# Side-chain swaps in a minibinder against an RloB domain-containing protein

The binder covers an exposed β-strand, the neighboring helices and a long loop on an RloB domain-containing protein from Actinomadura logoneensis. All structures are models, and every effect on binding is a computed estimate that has not been tested by experiment.

Target sequence: MPSGCARTPKRPRGPNATRLFLKIDHVWCVVDVDDHTTLETALHLARRNGVHLAVSNPCFEIWLRWHHQNFTSRTNRFDLPKKLDSHIPGYSRRKAIPGDFPFEDDYENARERALGCDPEHDKPCRRGQNPSSNAWLAVEAIRGEGRKR

Starting binder, 92 residues: FSAGRVLIIFILRDDDGRRIIRLYTFIDGQLYVFEVVGDTLRIYRVDPDDPDAPPRDRIPLSDLSPEVRDDARGWVRLFYGREKARRIFRRR

Predicted structure:
Amino acid sequence: MPSGCARTPKRPRGPNATRLFLKIDHVWCVVDVDDHTTLETALHLARRNGVHLAVSNPCFEIWLRWHHQNFTSRTNRFDLPKKLDSHIPGYSRRKAIPGDFPFEDDYENARERALGCDPEHDKPCRRGQNPSSNAWLAVEAIRGEGRKR
Amino acid sequence: FSAGRVLIIFILRDDDGRRIIRLYTFIDGQLYVFEVVGDTLRIYRVDPDDPDAPPRDRIPLSDLSPEVRDDARGWVRLFYGREKARRIFRRR
Repeated sequence: MPSGCARTPKRPRGPNATRLFLKIDHVWCVVDVDDHTTLETALHLARRNGVHLAVSNPCFEIWLRWHHQNFTSRTNRFDLPKKLDSHIPGYSRRKAIPGDFPFEDDYENARERALGCDPEHDKPCRRGQNPSSNAWLAVEAIRGEGRKR
Repeated sequence: FSAGRVLIIFILRDDDGRRIIRLYTFIDGQLYVFEVVGDTLRIYRVDPDDPDAPPRDRIPLSDLSPEVRDDARGWVRLFYGREKARRIFRRR
């Protein structure tokens, strides 16, 4: 699916933001390669504007799949959601992540699989090979906050 | 990618140095913001045509459909891990 975050979008401003004078540490946009005919332009603009793109090739489902099993063969946006149906019934229809996903503590395995598949896809704003994903970078940016960064 | 999709993540900091994380995603055609500060989750809907408008009132989890609550839990678990998500959804 195309993402509107290829450019720095306008940020919502809530009452707390106005009162507390919030500072921006990072902006992440999650994008798929297969849904973007303008991905190279989006990568360029994101790098110039300090926006971090988490890019999944061909699509975010590769990152979800790696929570269950290793997978390094070239694939496409139609096959990956169908393969997830075996682990997440009905995923290919609604593309919803169930509230009990991941079903186990699979994150470290998923990260290792991502890096094993494309070791050079370890920085934001990179297309990466098919398959690849650097979504773990966004996860670690979020969790670093939860571990008192 | 229609339900529960994460589009934009802001990692912010207030004047006290506390991190505020906002995840923007569409669920069933509506743009939601999941804001996490410490172990507290606040949920808002935002007008995608005017994202600068202040968020309206916070939506309590009890006001969301079971499907949207489930999606929110899945996204929080995916990005924060199971332990933090357990604390977030038990503290109300």

The binder's first strand pairs with the target backbone from Lys23 to Val30. Its first helix lies against target Phe60, Leu64 and the loop around Ile97 to Phe101, and both elements reach target Ile142. Each mutant is compared with the parent sequence, meaning the best design up to that point.

## I11R

Relative to the parent sequence, I11R is predicted to bind far worse. Binder Ile11, on the first strand, rests against target His26, Ala141 and Ile142. Arginine keeps the strand pairing and adds a salt bridge to target Asp25 and a hydrogen bond to the Ala141 backbone. However, the binder shifts, separating its Ile9 from target Trp28 and its Asp28 from target Arg94. A long, charged side chain probably fits poorly in this largely nonpolar site, and Ile11 stays.

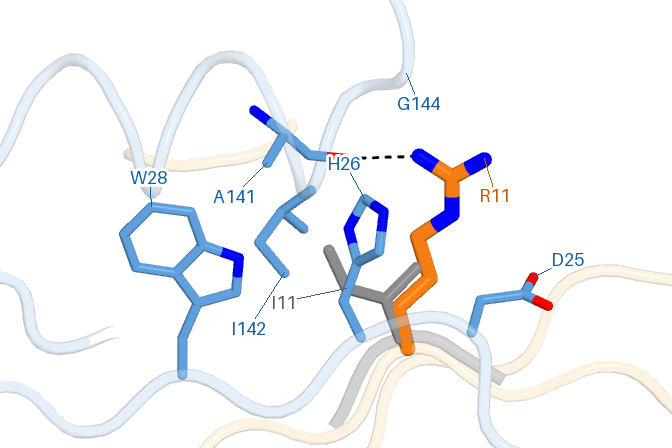
I11R beside target Asp25, His26, Ala141 and Ile142, with the old side chain gray, the new one orange and target residues blue. Dashes in these pictures mark polar contacts in a single prediction; the discussion ignores those that don't recur across predictions.

## E67R

E67R is annotated as affinity-neutral in the model and is not kept. Binder Glu67, in the first helix, only grazes target Arg94. Arginine hydrogen-bonds to that residue's backbone and meets target Ala96, but it brings two positive charges together, and binder Asp28 and Asp71 lose their salt bridges to Arg94. These gains and losses may cancel.

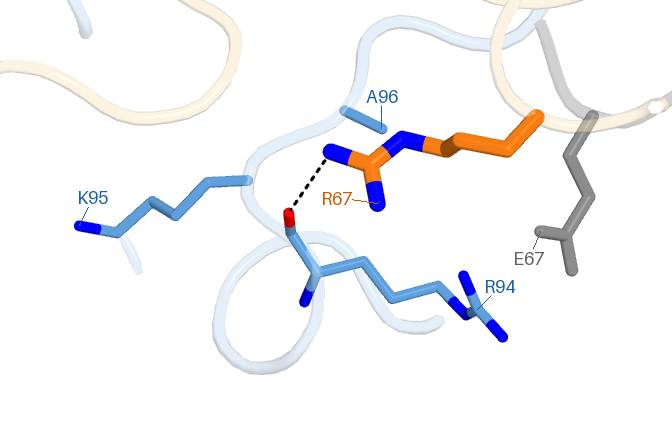
E67R with target Arg94, Lys95 and Ala96.

## A53E

The A53E mutant is classified as neutral for predicted affinity. Neither alanine nor glutamate makes a lasting target contact from this binder loop, so the added charge presumably has little to act on. Ala53 is retained.

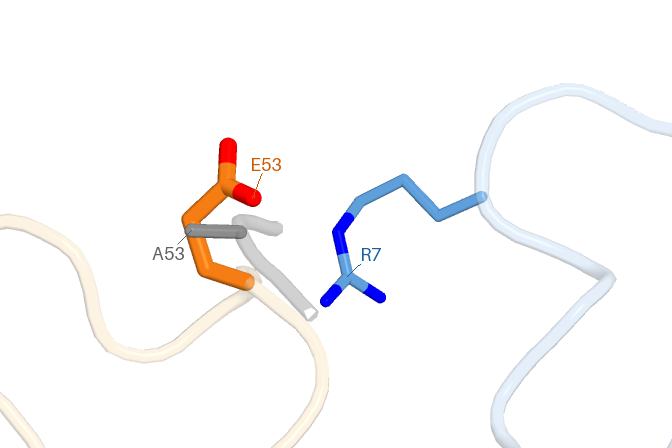
A53E shown with target Arg7.

## F79V

The modeled interaction of F79V keeps about the strength of the parent sequence. Binder Phe79, late in the first helix, lies against target Val139 and Ile142. Valine gives up Val139 but preserves the Ile142 contact and the backbone hydrogen bond to target Arg143, which may be sufficient here. Binder Leu78 loses its hydrogen bond to Arg143, and binder Arg82 its salt bridge to target Asp105. The swap is not adopted.

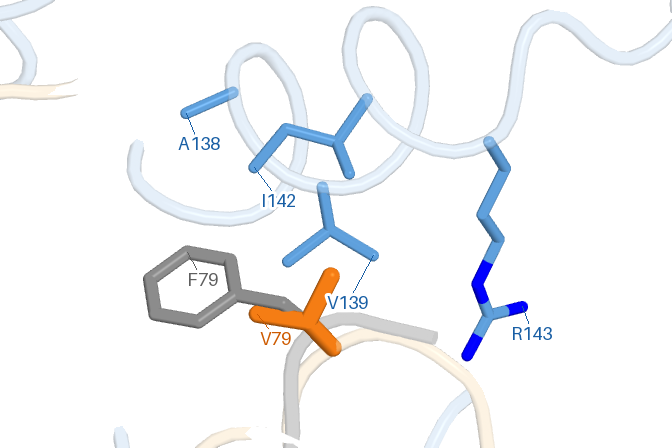
F79V near target Val139, Ile142 and Arg143.

## R77D

For R77D, the prediction is likely no change in binding. From the first helix, binder Arg77 hydrogen-bonds to the target backbone from Gly99 to Pro102. Aspartate bonds only to the backbone of Asp100, close to that residue's like charge, and binder Arg82 lets go of target Glu104 and Asp105. New salt bridges from binder Arg5 and Arg73 to target Asp32 and Asp100, respectively, may compensate. Arg77 stays.

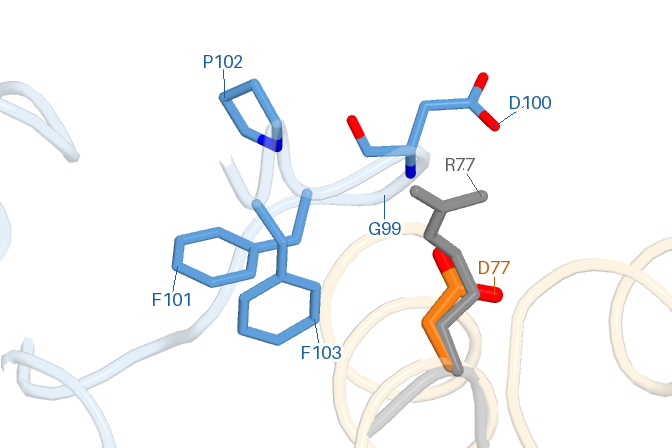
R77D along the target loop from Gly99 to Phe103.

## Y80F

In the Y80F mutant, the computed interaction with the target is strengthened. This residue in the binder's first helix leans on target Ile142 as either tyrosine or phenylalanine, so the contacts do not explain the gain. One possibility is that a ring without a hydroxyl is easier to bury beside a nonpolar side chain. Y80F enters the parent sequence.

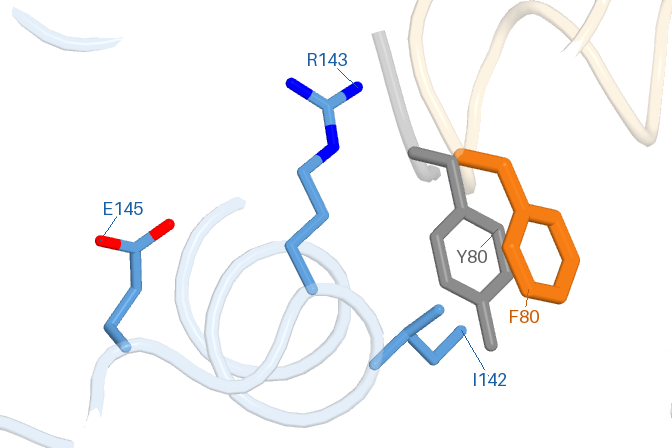
Y80F with target Ile142, Arg143 and Glu145.

## R42F

Against the parent sequence, now carrying Phe80, R42F is predicted to be equivalent. Neither side chain engages the target steadily from the binder's fourth strand, which may be why trading a charge for a ring matters little. A few contacts elsewhere lapse, including binder Leu12 with target Leu22, while binder Arg5 gains a salt bridge to target Asp32. The swap is set aside.

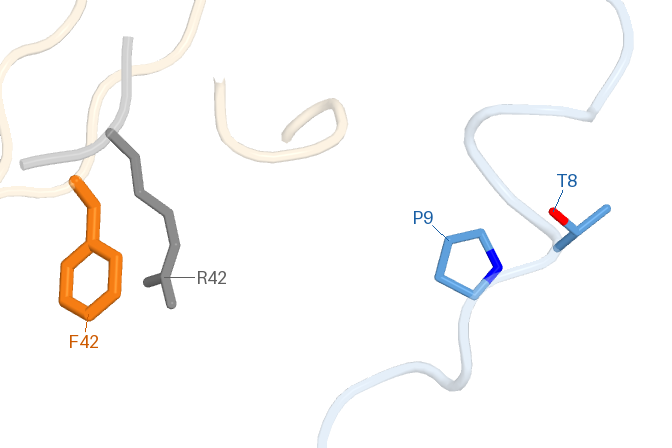
R42F shown with target Thr8 and Pro9.

## I27V

The computed annotation for I27V is affinity-neutral. Binder Ile27, on the second strand, just brushes target Arg94, as does the shorter valine, so the missing carbon seems to contribute little. Binder Leu12 loses touch with target Leu22 at no evident cost. Ile27 is retained.

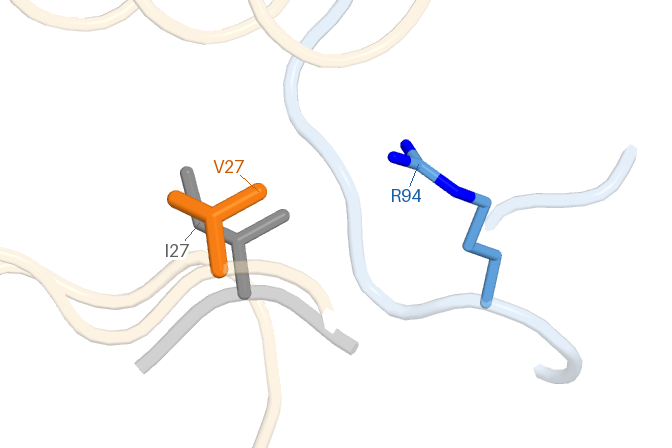
I27V beside target Arg94.

## I8K

The model classifies I8K as affinity-enhancing. Binder Ile8, on the first strand, makes only glancing contact with target Val27, Trp28 and Cys29. Lysine settles against Cys29, and nearby binder Arg5 forms a salt bridge with target Asp32. Its long, flexible stem may reach across the paired strands better than branched isoleucine, while leaving the charged tip solvated. I8K joins Y80F in the parent sequence.

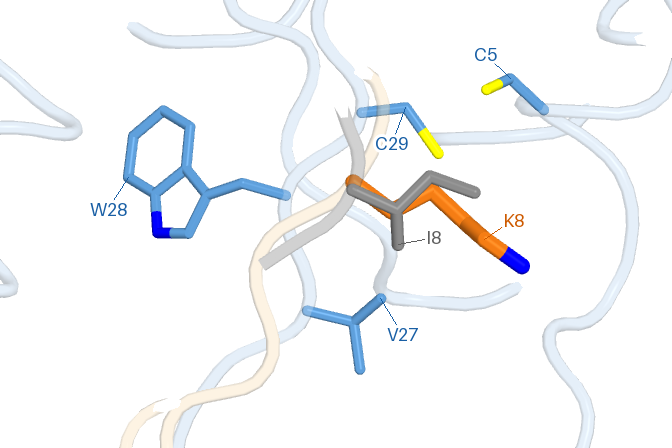
I8K with target Cys5, Val27, Trp28 and Cys29.

## F10L

F10L is expected to bind about as strongly as the updated parent sequence. Both phenylalanine and leucine reach from the binder's first strand to target Val27, suggesting that this hydrophobic contact needs no aromatic ring. Elsewhere, binder Arg77 no longer lies against target Asp100. Phe10 stays.

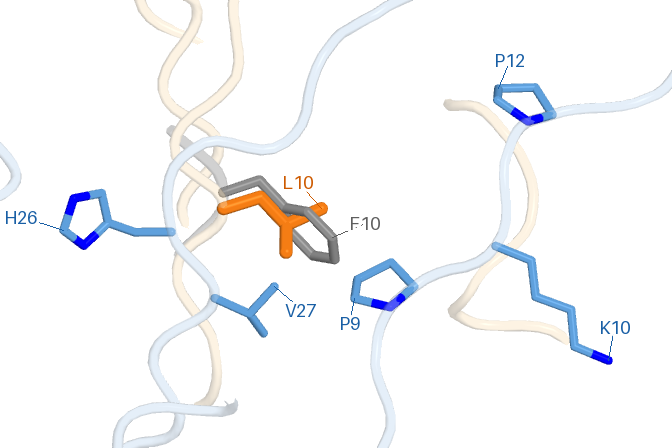
F10L near target Pro9, His26 and Val27.

## F79W

In short, F79W likely leaves predicted binding unchanged. Tryptophan keeps the contacts of binder Phe79 and extends to target Val30, Phe60 and Ala138. Since valine is also neutral here, the shared Ile142 contact and backbone hydrogen bond to target Arg143 may matter more than bulk. The swap is not carried forward.

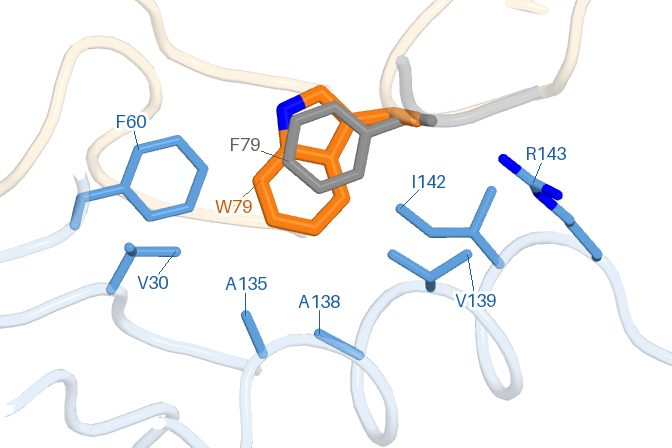
F79W among target Val30, Phe60, Ala138, Val139 and Ile142.

## I9Y

With I9Y, the modeled interaction is greatly weakened. Binder Ile9 pairs with the backbone of target Trp28 and sets its side chain against Trp28 and Ile142. Tyrosine keeps these contacts, touches target Ala138 and hydrogen-bonds to its backbone, so the contacts alone do not account for the drop. The large, polar-tipped ring may crowd the space between the target's strand and helix. Ile9 is retained.

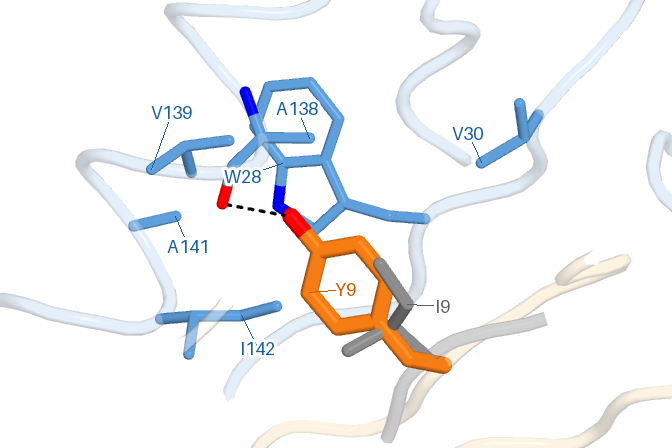
I9Y among target Trp28, Val30, Ala138 and Ile142.

## A3D

Compared with the parent sequence, A3D is predicted to bind worse. Binder Ala3, in the N-terminal loop, skims target Arg94 and Lys95. Aspartate lies against Lys95 without forming a salt bridge, and binder Phe1 and Ser2 find new contacts, including Phe1 with target Phe60. Meanwhile, binder Trp75 loses Phe60, and binder Arg5 loses its salt bridge to target Asp32. This rearrangement plausibly costs more than it returns, and Ala3 stays.

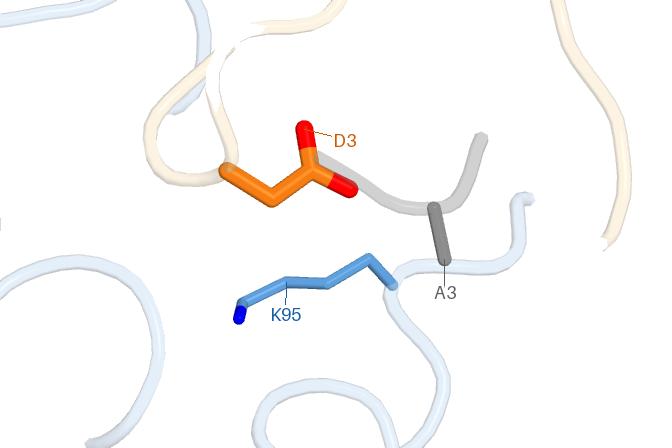
A3D beside target Lys95, with the old binder superimposed on the new pose.

## I88V

I88V is annotated as neutral for computed affinity. This position in the binder's second helix has no persistent target contact with either side chain. A hydrogen bond appears between binder Arg5 and the backbone of target Val30, without apparent benefit. The parent sequence is unchanged.

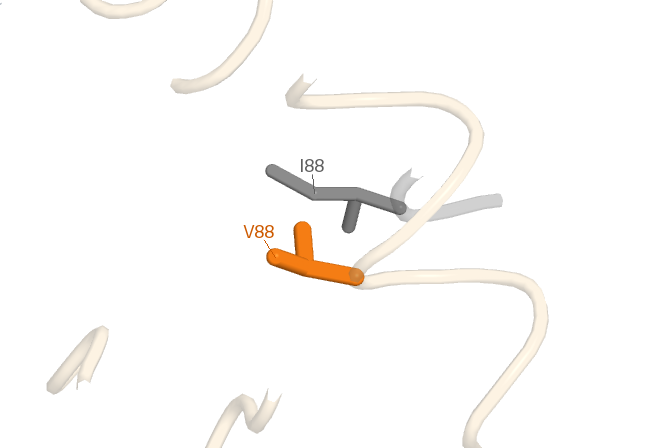
I88V, with no target residue near enough to be drawn.

## G4E

The predicted classification of G4E is affinity-neutral. Binder Gly4, at the start of the first strand, shares a backbone hydrogen bond with target Lys95. Glutamate loses that bond and hardly reaches the lysine despite their opposite charges, which suggests that the bond is dispensable. Gly4 is kept.

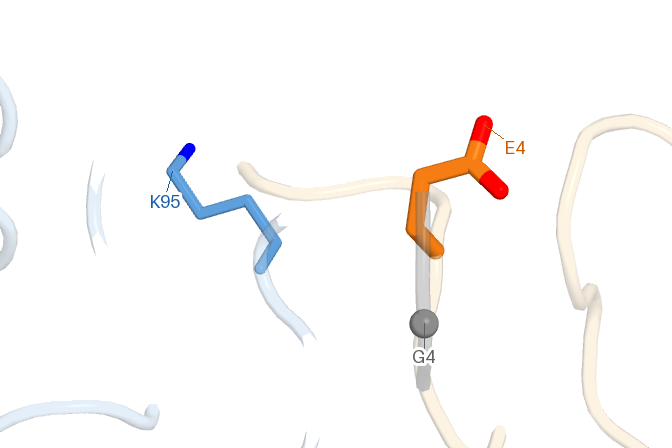
G4E next to target Lys95.

## F79L

F79L roughly matches the parent sequence in modeled binding strength. Like valine, leucine loses target Val139 but holds the Ile142 contact and the backbone hydrogen bond to target Arg143. Binder Ile11 also slips away from target Ile142. The result again suggests that position 79 accepts hydrophobic side chains of varied size, and Phe79 remains.

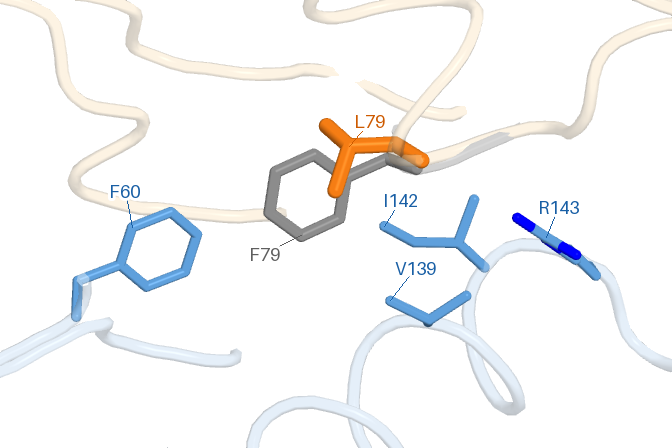
F79L with target Phe60, Val139, Ile142 and Arg143.

## I8K+Y80F and the preferences of the target

The best design overall is I8K+Y80F, which has a confidently modeled interface and is predicted to bind better than the starting binder.

Final sequence: FSAGRVLKIFILRDDDGRRIIRLYTFIDGQLYVFEVVGDTLRIYRVDPDDPDAPPRDRIPLSDLSPEVRDDARGWVRLFFGREKARRIFRRR

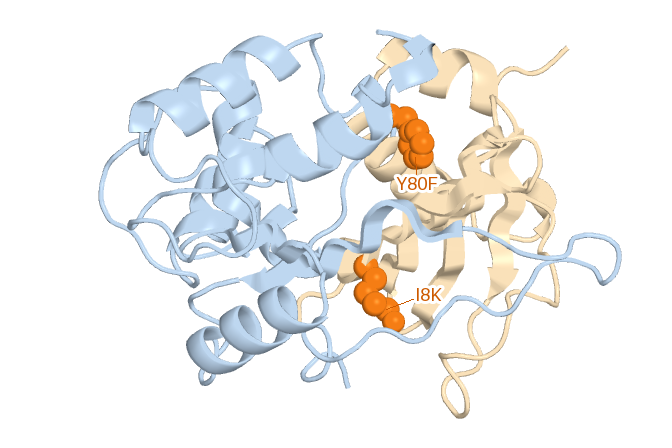
The whole final complex, with the target pale blue, the binder pale orange and the swapped side chains, Lys8 and Phe80, as orange spheres.

The predictions favor a binder strand that pairs with target Lys23 to Val30, together with nonpolar side chains gathered around target Ile142. On that strand, they favor isoleucine at binder positions 9 and 11, lysine over isoleucine at 8, and either phenylalanine or leucine at 10. In the first helix, phenylalanine is preferred to tyrosine at 80, while 79 accepts hydrophobic residues from valine to tryptophan. Binder Trp75 and Leu78 cover target Phe60, and binder Asp28 and Asp71 pair with target Arg94, although no swap tests those positions directly.

The models argue strongly against tyrosine at binder position 9 and arginine at 11, and also against aspartate at 3. Each of these adds contacts yet lowers predicted binding, so this surface appears to reward side chains that fit the existing strand pairing and hydrophobic packing over those that simply touch more of the target.